The target is YneQ, from Bacilli.

Target sequence: MAFGIRRQDLKKWKREVQSGKVALITHYWYDERFPQYKTVTKAGCANRETLISWGEKHGLRPEWIHNRDPFPHFDLVGEWESGILESERHDPHAVIVNVIRRS

Starting minibinder sequence: SREVRRELDRRWSAFMKELRRKIKGLTQEEADEMVREFMRRLRAYVKREGAETEEVQDQLELIEFWAESMIDDFFGLPPVLGQ

All structures and effects on binding described here are computed predictions, not measurements.

## Mutant 1: Q28S, D58N, D72L

In the starting binder, Q28 on helix 2 grazes target R68. On helix 3, D58 forms a salt bridge with target K11, and D72 with target R68. Replacing all three is predicted to be very harmful, and the starting design remains the running best. The mutant cannot be placed reliably on the target. Lost charge pairing is a plausible cause, but no single substitution can be blamed.

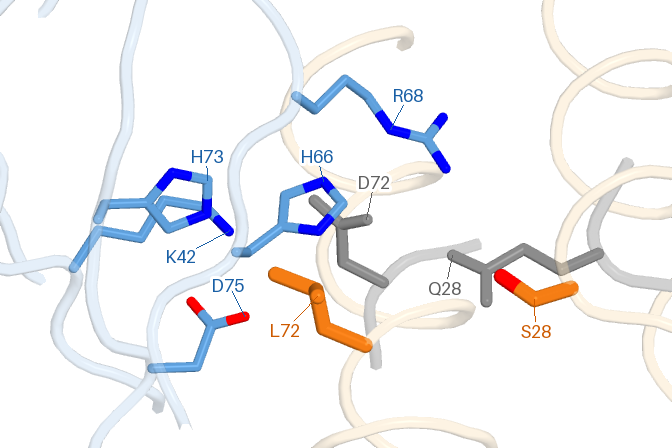
D72L and Q28S near target H66, R68 and D75, with old side chains gray, new ones orange and target residues blue. These views use one predicted model apiece and draw its polar contacts as dashes; some don't hold up in repeat predictions, and the text doesn't count them.

## Mutant 2: E54R, I71D

On binder helix 3, E54 pairs with target K11, while I71 lies at the edge of target R68. This mutant comes out far behind in the prediction. It has no dependable binding pose, so any explanation is tentative: R54 may repel the target lysine, and D71 may disturb the binder's own hydrophobic packing.

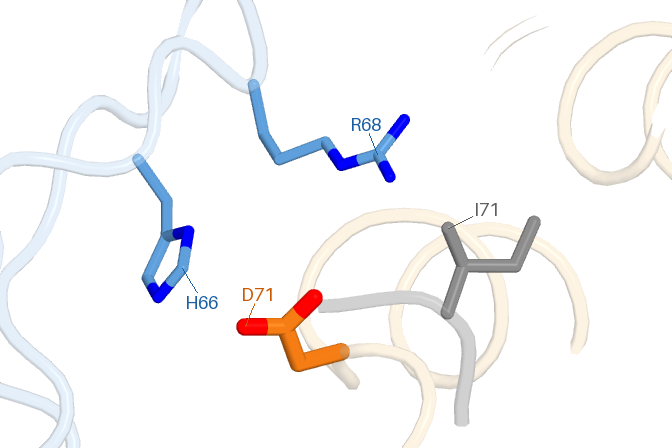
I71D, laid onto the earlier design's pose, beside target H66 and R68.

## Mutant 3: R5L, D58S, W66L

Binder R5, on helix 1, sits near the like charge of target R7. Binder D58 pairs with target K11, and W66 on helix 3 covers target A2 through I5 and H27. Together the substitutions are predicted to boost binding greatly, giving a new running best.

L5 makes no lasting contact, S58 hydrogen bonds to target K11, and L66 fits against target A2, F3 and H27. Binder E55 and Q59 now engage target R7, and binder W12 reaches target F3. Relief of charge repulsion and an easier fit at position 66 may both contribute.

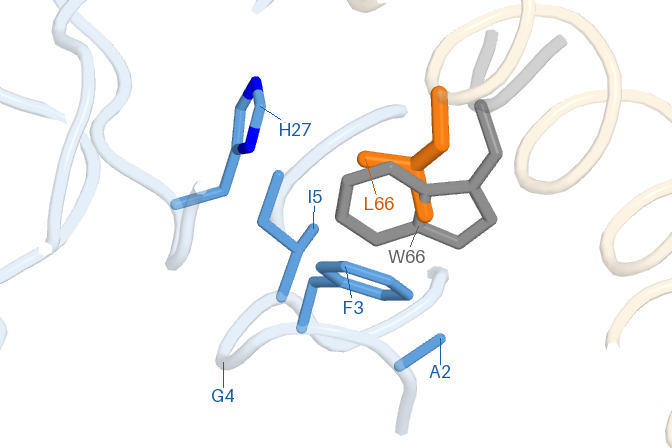
W66L against target A2, F3, G4, I5 and H27.

## Mutant 4: F74Q, P78L

Late in helix 3, binder F74 rests on target R33 and makes a backbone hydrogen bond to it, while P78 lies against target W64 and W80. The pair of substitutions underperforms badly in silico. Q74 hardly reaches R33, L78 moves to target W29 and F34, and neighboring contacts rearrange. Either losing the aromatic ring or removing proline's backbone constraint could unseat this segment.

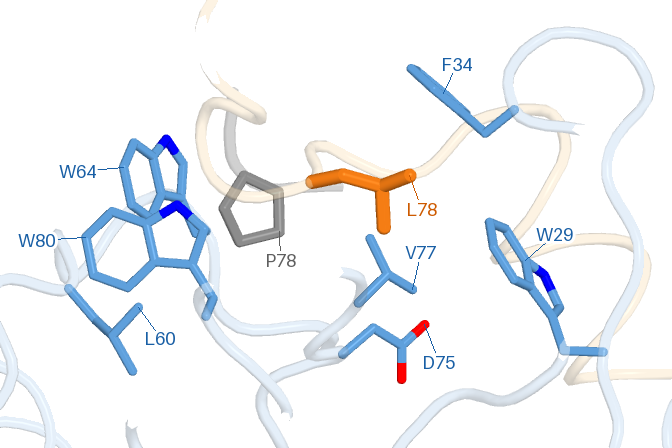
P78L among target W29, F34, W64 and W80.

## Mutant 5: F65W, D72E

Binder F65, midway along helix 3, nestles among target I5, L10, W13 and K42, and D72 pairs with target R68. Enlarging both is predicted to diminish binding sharply. E72 keeps the salt bridge and W65 reaches target K14, R68 and F71, but the binder shifts, breaking its D32 bridge to R68 and its S58 hydrogen bond to target K11. The added bulk probably does not fit the original pose.

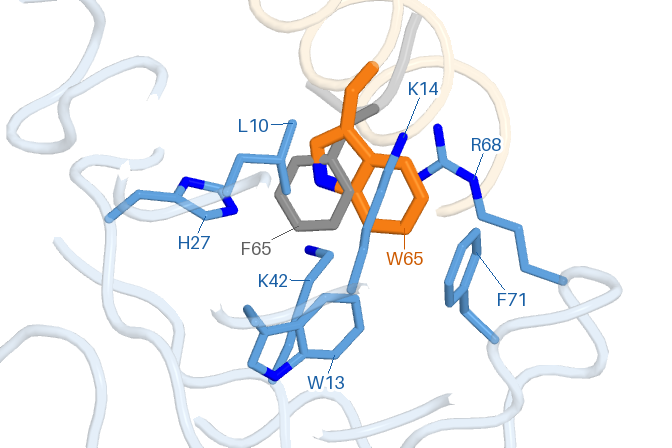
F65W with target L10, W13, K14, K42, R68 and F71.

## Mutant 6: V80M

Binder V80, near the end of helix 3, touches target F34. Methionine here is predicted to be helpful and joins the running best. M80 retains that contact and extends to target Y37 and V77, suggesting that a longer, flexible side chain suits this hydrophobic patch.

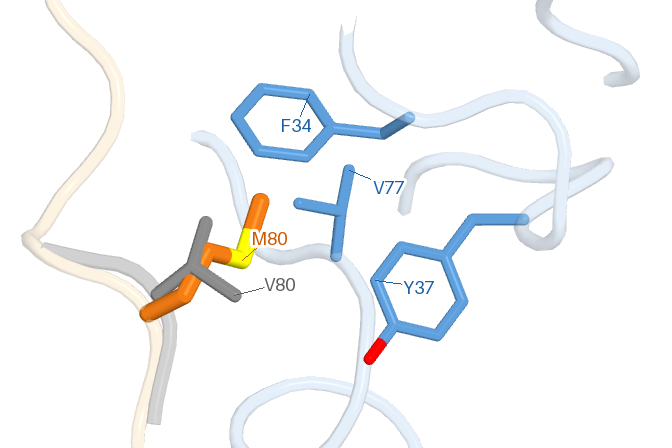
V80M beside target F34, Y37 and V77.

## Mutant 7: S69H, M80V

Binder S69, on helix 3, hydrogen bonds to target H27 and K42, and M80 lies on target F34, Y37 and V77. The mutant comes out behind in the prediction. H69 keeps the bond to K42 but loses the one to H27, pressing against target W29 and V40 as well. Crowding is possible, although undoing the helpful methionine could explain the result, even with V80 reaching the same partners.

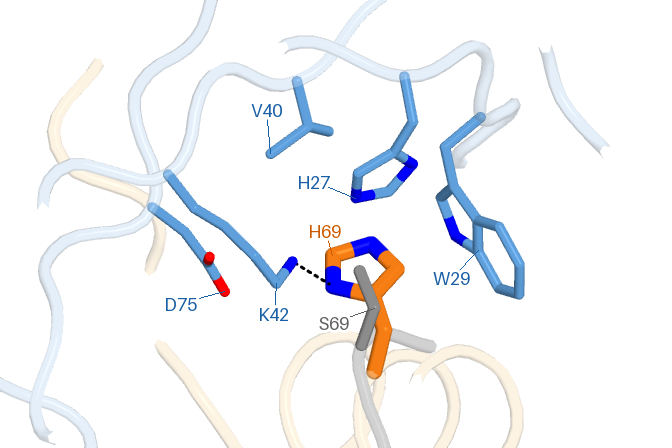
S69H among target H27, W29, V40 and K42.

## Mutant 8: S58D, D73L

Binder S58 hydrogen bonds to target K11. Farther along helix 3, D73 hydrogen bonds to target W29 but sits close to the negative charge of target D75. This mutant outperforms the running best in silico, and both substitutions are carried forward.

D58 restores the salt bridge to K11, while L73 settles against target W29, V40 and D75. Binder M80 also takes over from P78 on target W64 and W80. The gain plausibly comes from adding an attraction, removing a repulsion, or both.

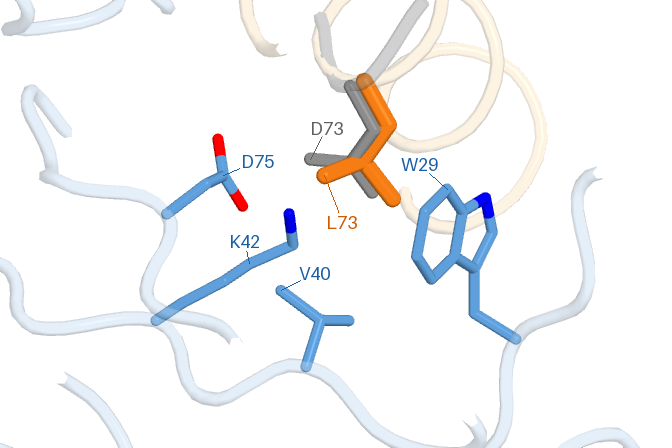
D73L with target W29, V40, K42 and D75.

## Mutant 9: L66I

Binder L66 contacts target A2, F3 and H27. Its isomer isoleucine is predicted to be harmless, though it is not adopted. I66 loses A2, while binder M70 gains contact with target F3, which may compensate.

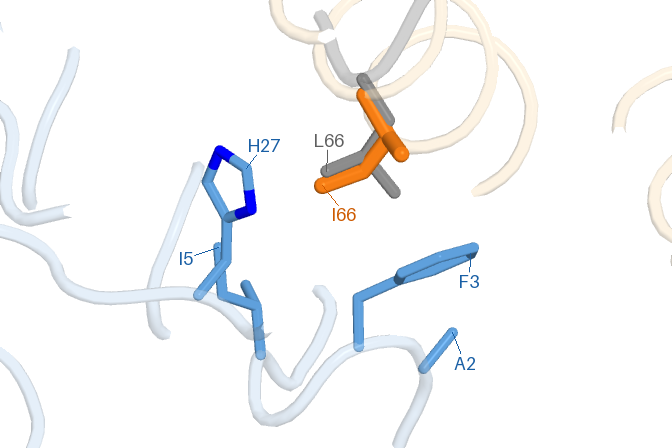
L66I near target A2, F3, I5 and H27.

## Mutant 10: R20V, E68Q, M80F

Binder R20 on helix 1 brushes target F3. On helix 3, E68 leans on target R68, and M80 on target W64, L76 and W80. Predicted binding is essentially unchanged, so the running best stands. V20 has no regular partner, Q68 still meets R68, and F80 only skims target V77. The contacts do not explain why losing the methionine's packing costs so little.

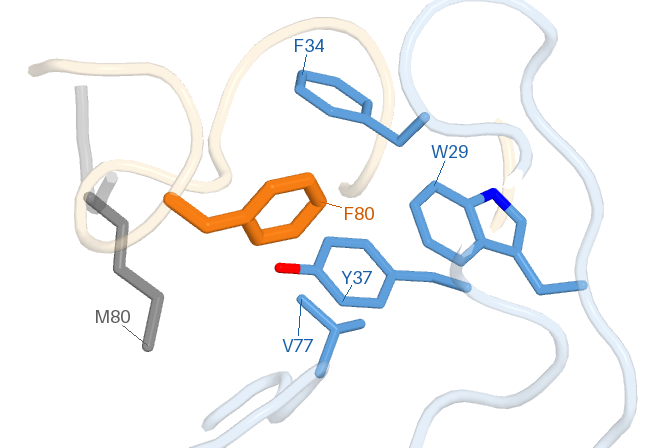
M80F, with the old binder laid onto the new pose, near target W29, F34, Y37 and V77.

## Mutant 11: D32F, E61S, F74Y

Binder D32 on helix 2 and E61 on helix 3 form salt bridges with target R68 and K14, respectively, and F74 lies along target R33. The mutant comes out level in the prediction and is not kept. Both bridges disappear, but F32 rests on R68, Y74 preserves the R33 contacts, and binder D72 gains a hydrogen bond to target H66. These bridges seem dispensable, at least in this combination.

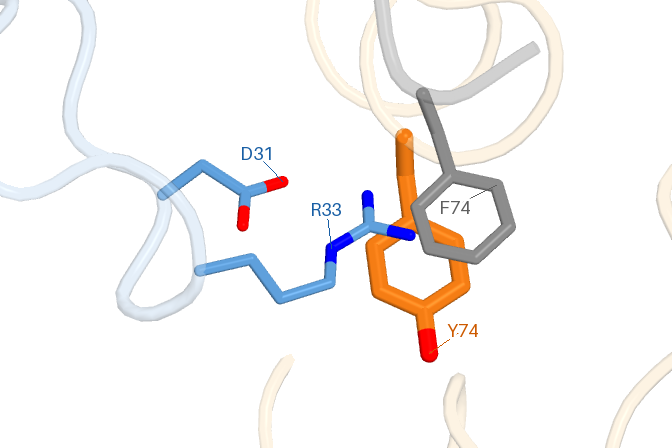
F74Y beside target D31 and R33.

## Mutant 12: L77F, P79S

Toward the end of helix 3, binder L77 sits against target W29 and F34, and P79 has only glancing contact with target W64. The substitutions are predicted to be harmless, leaving the running best in place. F77 adds target V77, S79 remains peripheral, and binder R20 bonds to the backbone of target Y30. Position 77 apparently has room for a larger hydrophobic group.

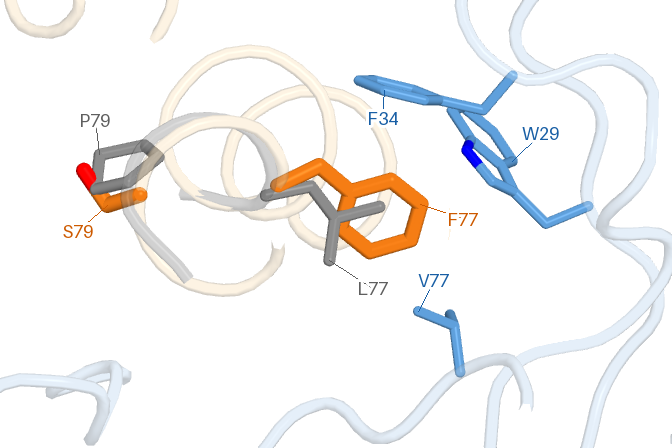
L77F and P79S with target W29, F34 and V77.

## Mutant 13: L66V

Binder L66 spans target A2, F3 and H27. Shortening it to valine is predicted to diminish binding. V66 reaches only F3, and binder W12 loses target A2. Since isoleucine is tolerated, insufficient size is a likelier cause than branching near the backbone.

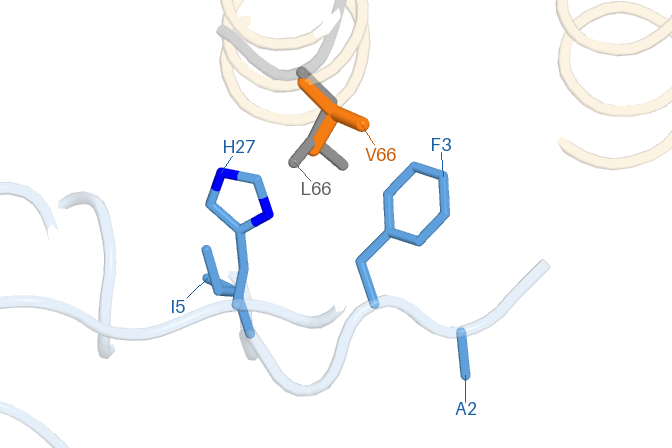
L66V near target A2, F3, I5 and H27.

## Mutant 14: W12F, P79K

Binder W12 on helix 1 covers target A2 and F3, while P79 sits at the fringe of target W64. The mutant comes out ahead in the prediction and becomes the running best. F12 keeps only F3, K79 stays marginal, and binder R20 hydrogen bonds to the backbone of target Y30. That bond also appears without benefit in mutant 12, so the contacts leave this gain unexplained.

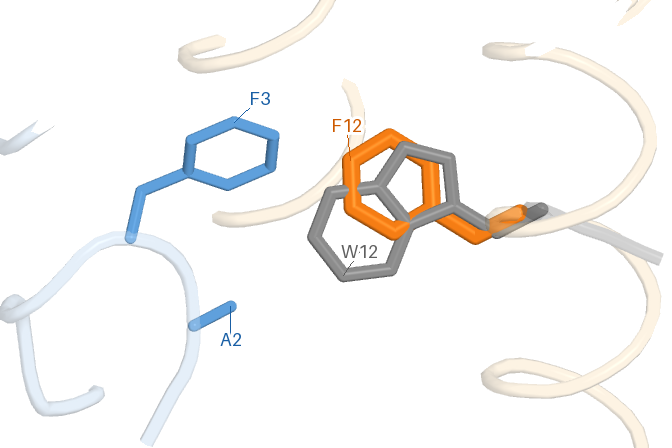
W12F against target A2 and F3.

## Mutant 15: D58L, I71F

Binder D58 lies against target R7 and pairs with target K11, whereas I71 scarcely meets target R68. These substitutions are predicted to be harmful. L58 keeps the packing but cannot form a salt bridge, and F71 remains peripheral. Target R68 also trades its bridge with binder D32 for one with E68. Either the lost charge or this rearrangement may be responsible.

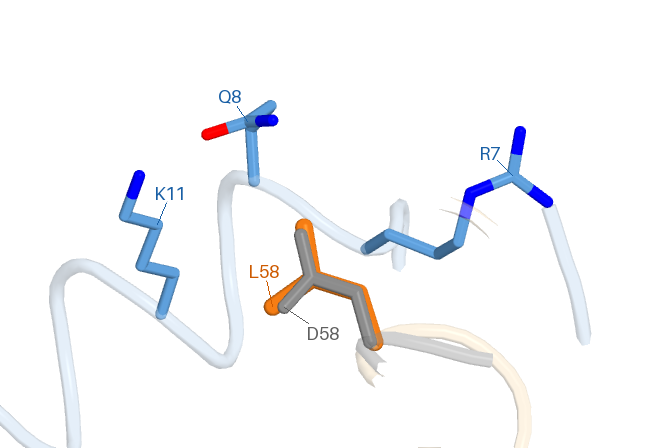
D58L beside target R7, Q8 and K11.

## Mutant 16: L62I, S69Y, I71W

On helix 3, binder L62 fits among target I5, R7 and L10, S69 bonds to target H27 and K42, and I71 grazes target R68. In silico, the mutant underperforms by a wide margin. The pose shifts, taking I62 to target A2 and I5, and Y69 to target R68, F71 and H73, while W71 adds little. Binder K24, E54 and E55 lose their salt bridges. Tyrosine may be too large for the serine's site, though its effect is not isolated.

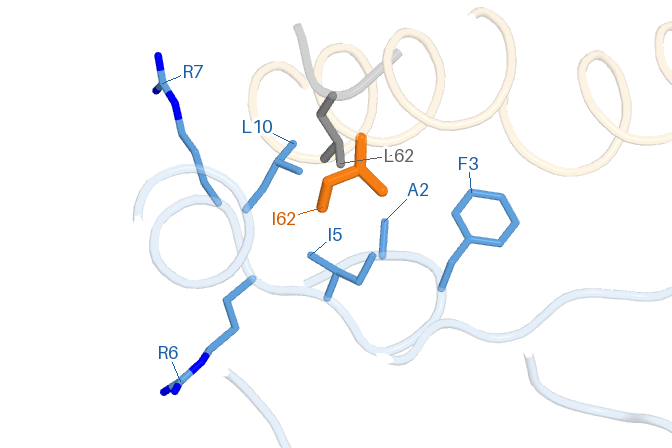
L62I among target A2, I5, R7 and L10.

## Mutant 17: Q59R, G76A

On helix 3, binder Q59 hydrogen bonds to target R7, and G76 lies just within reach of target H66. Changing both is predicted to diminish binding severely. R59 finds no stable partner and binder L62 loses R7, although D58 gains a bridge to it. Repulsion between the arginines is a reasonable inference, but alanine could also restrict a backbone shape that glycine allows.

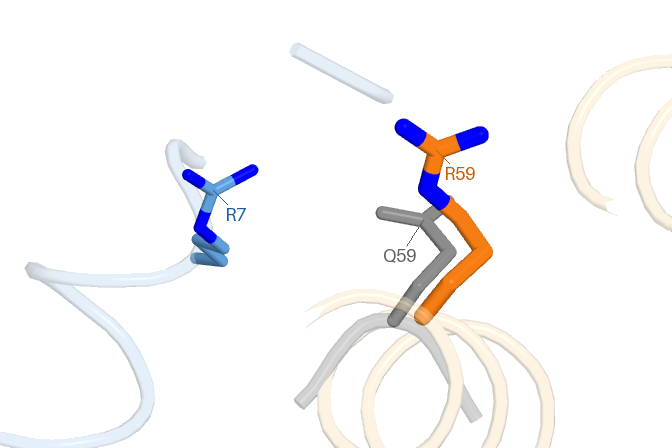
Q59R beside target R7.

## Mutant 18: E52D, F74Y

Binder E52 occupies a loop with no persistent target contact, and F74 rests on target R33. The prediction is roughly a tie, and neither substitution is retained. D52 stays unengaged, Y74 keeps the R33 contacts, and binder Q83 picks up target F34. As in mutant 11, tyrosine appears to stand in for phenylalanine.

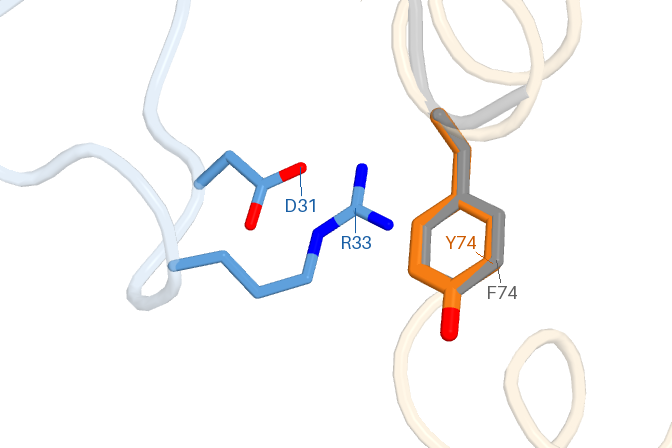
F74Y with target D31 and R33.

## The final design and what the target favors

The overall best is mutant 14, which comes out far ahead of the start in the prediction. It carries R5L, W12F, W66L, D73L, P79K and V80M.

Final sequence: SREVLRELDRRFSAFMKELRRKIKGLTQEEADEMVREFMRRLRAYVKREGAETEEVQDQLELIEFLAESMIDLFFGLPKMLGQ

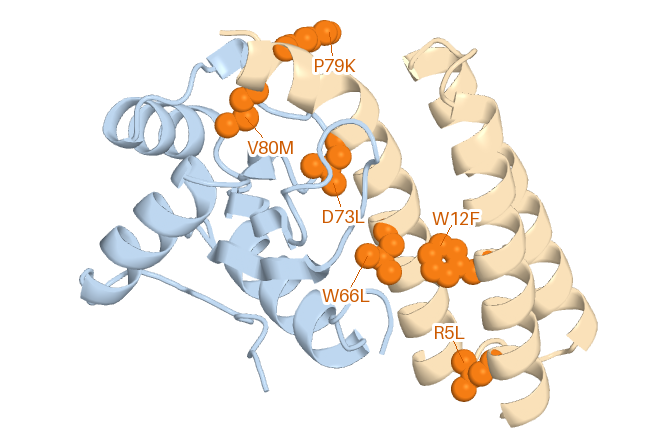
The final complex, with the target pale blue, the binder pale orange and side chains that differ from the start as orange spheres.

The predictions favor an interface carried by binder helix 3. Its early turns present acidic E54, E55 and D58 and neutral Q59 to target R7 and K11. Its middle needs well-sized hydrophobic groups: L62 and F65 against target I5 and L10, and leucine or isoleucine at 66 against target F3, supported by F12 from helix 1. Small, polar S69 bonds to target H27 and K42, and acidic D72 pairs with target R68.

Beyond these, the predictions favor leucine at binder position 73, an aromatic ring at 74, leucine or phenylalanine at 77, proline at 78, and methionine over valine at 80. They disfavor positive charge near target R7 and K11, negative charge at binder position 73, valine at 66, and extra bulk at 65 or 69. Apart from those at 66 and 80, these preferences are inferred from substitutions made in combination.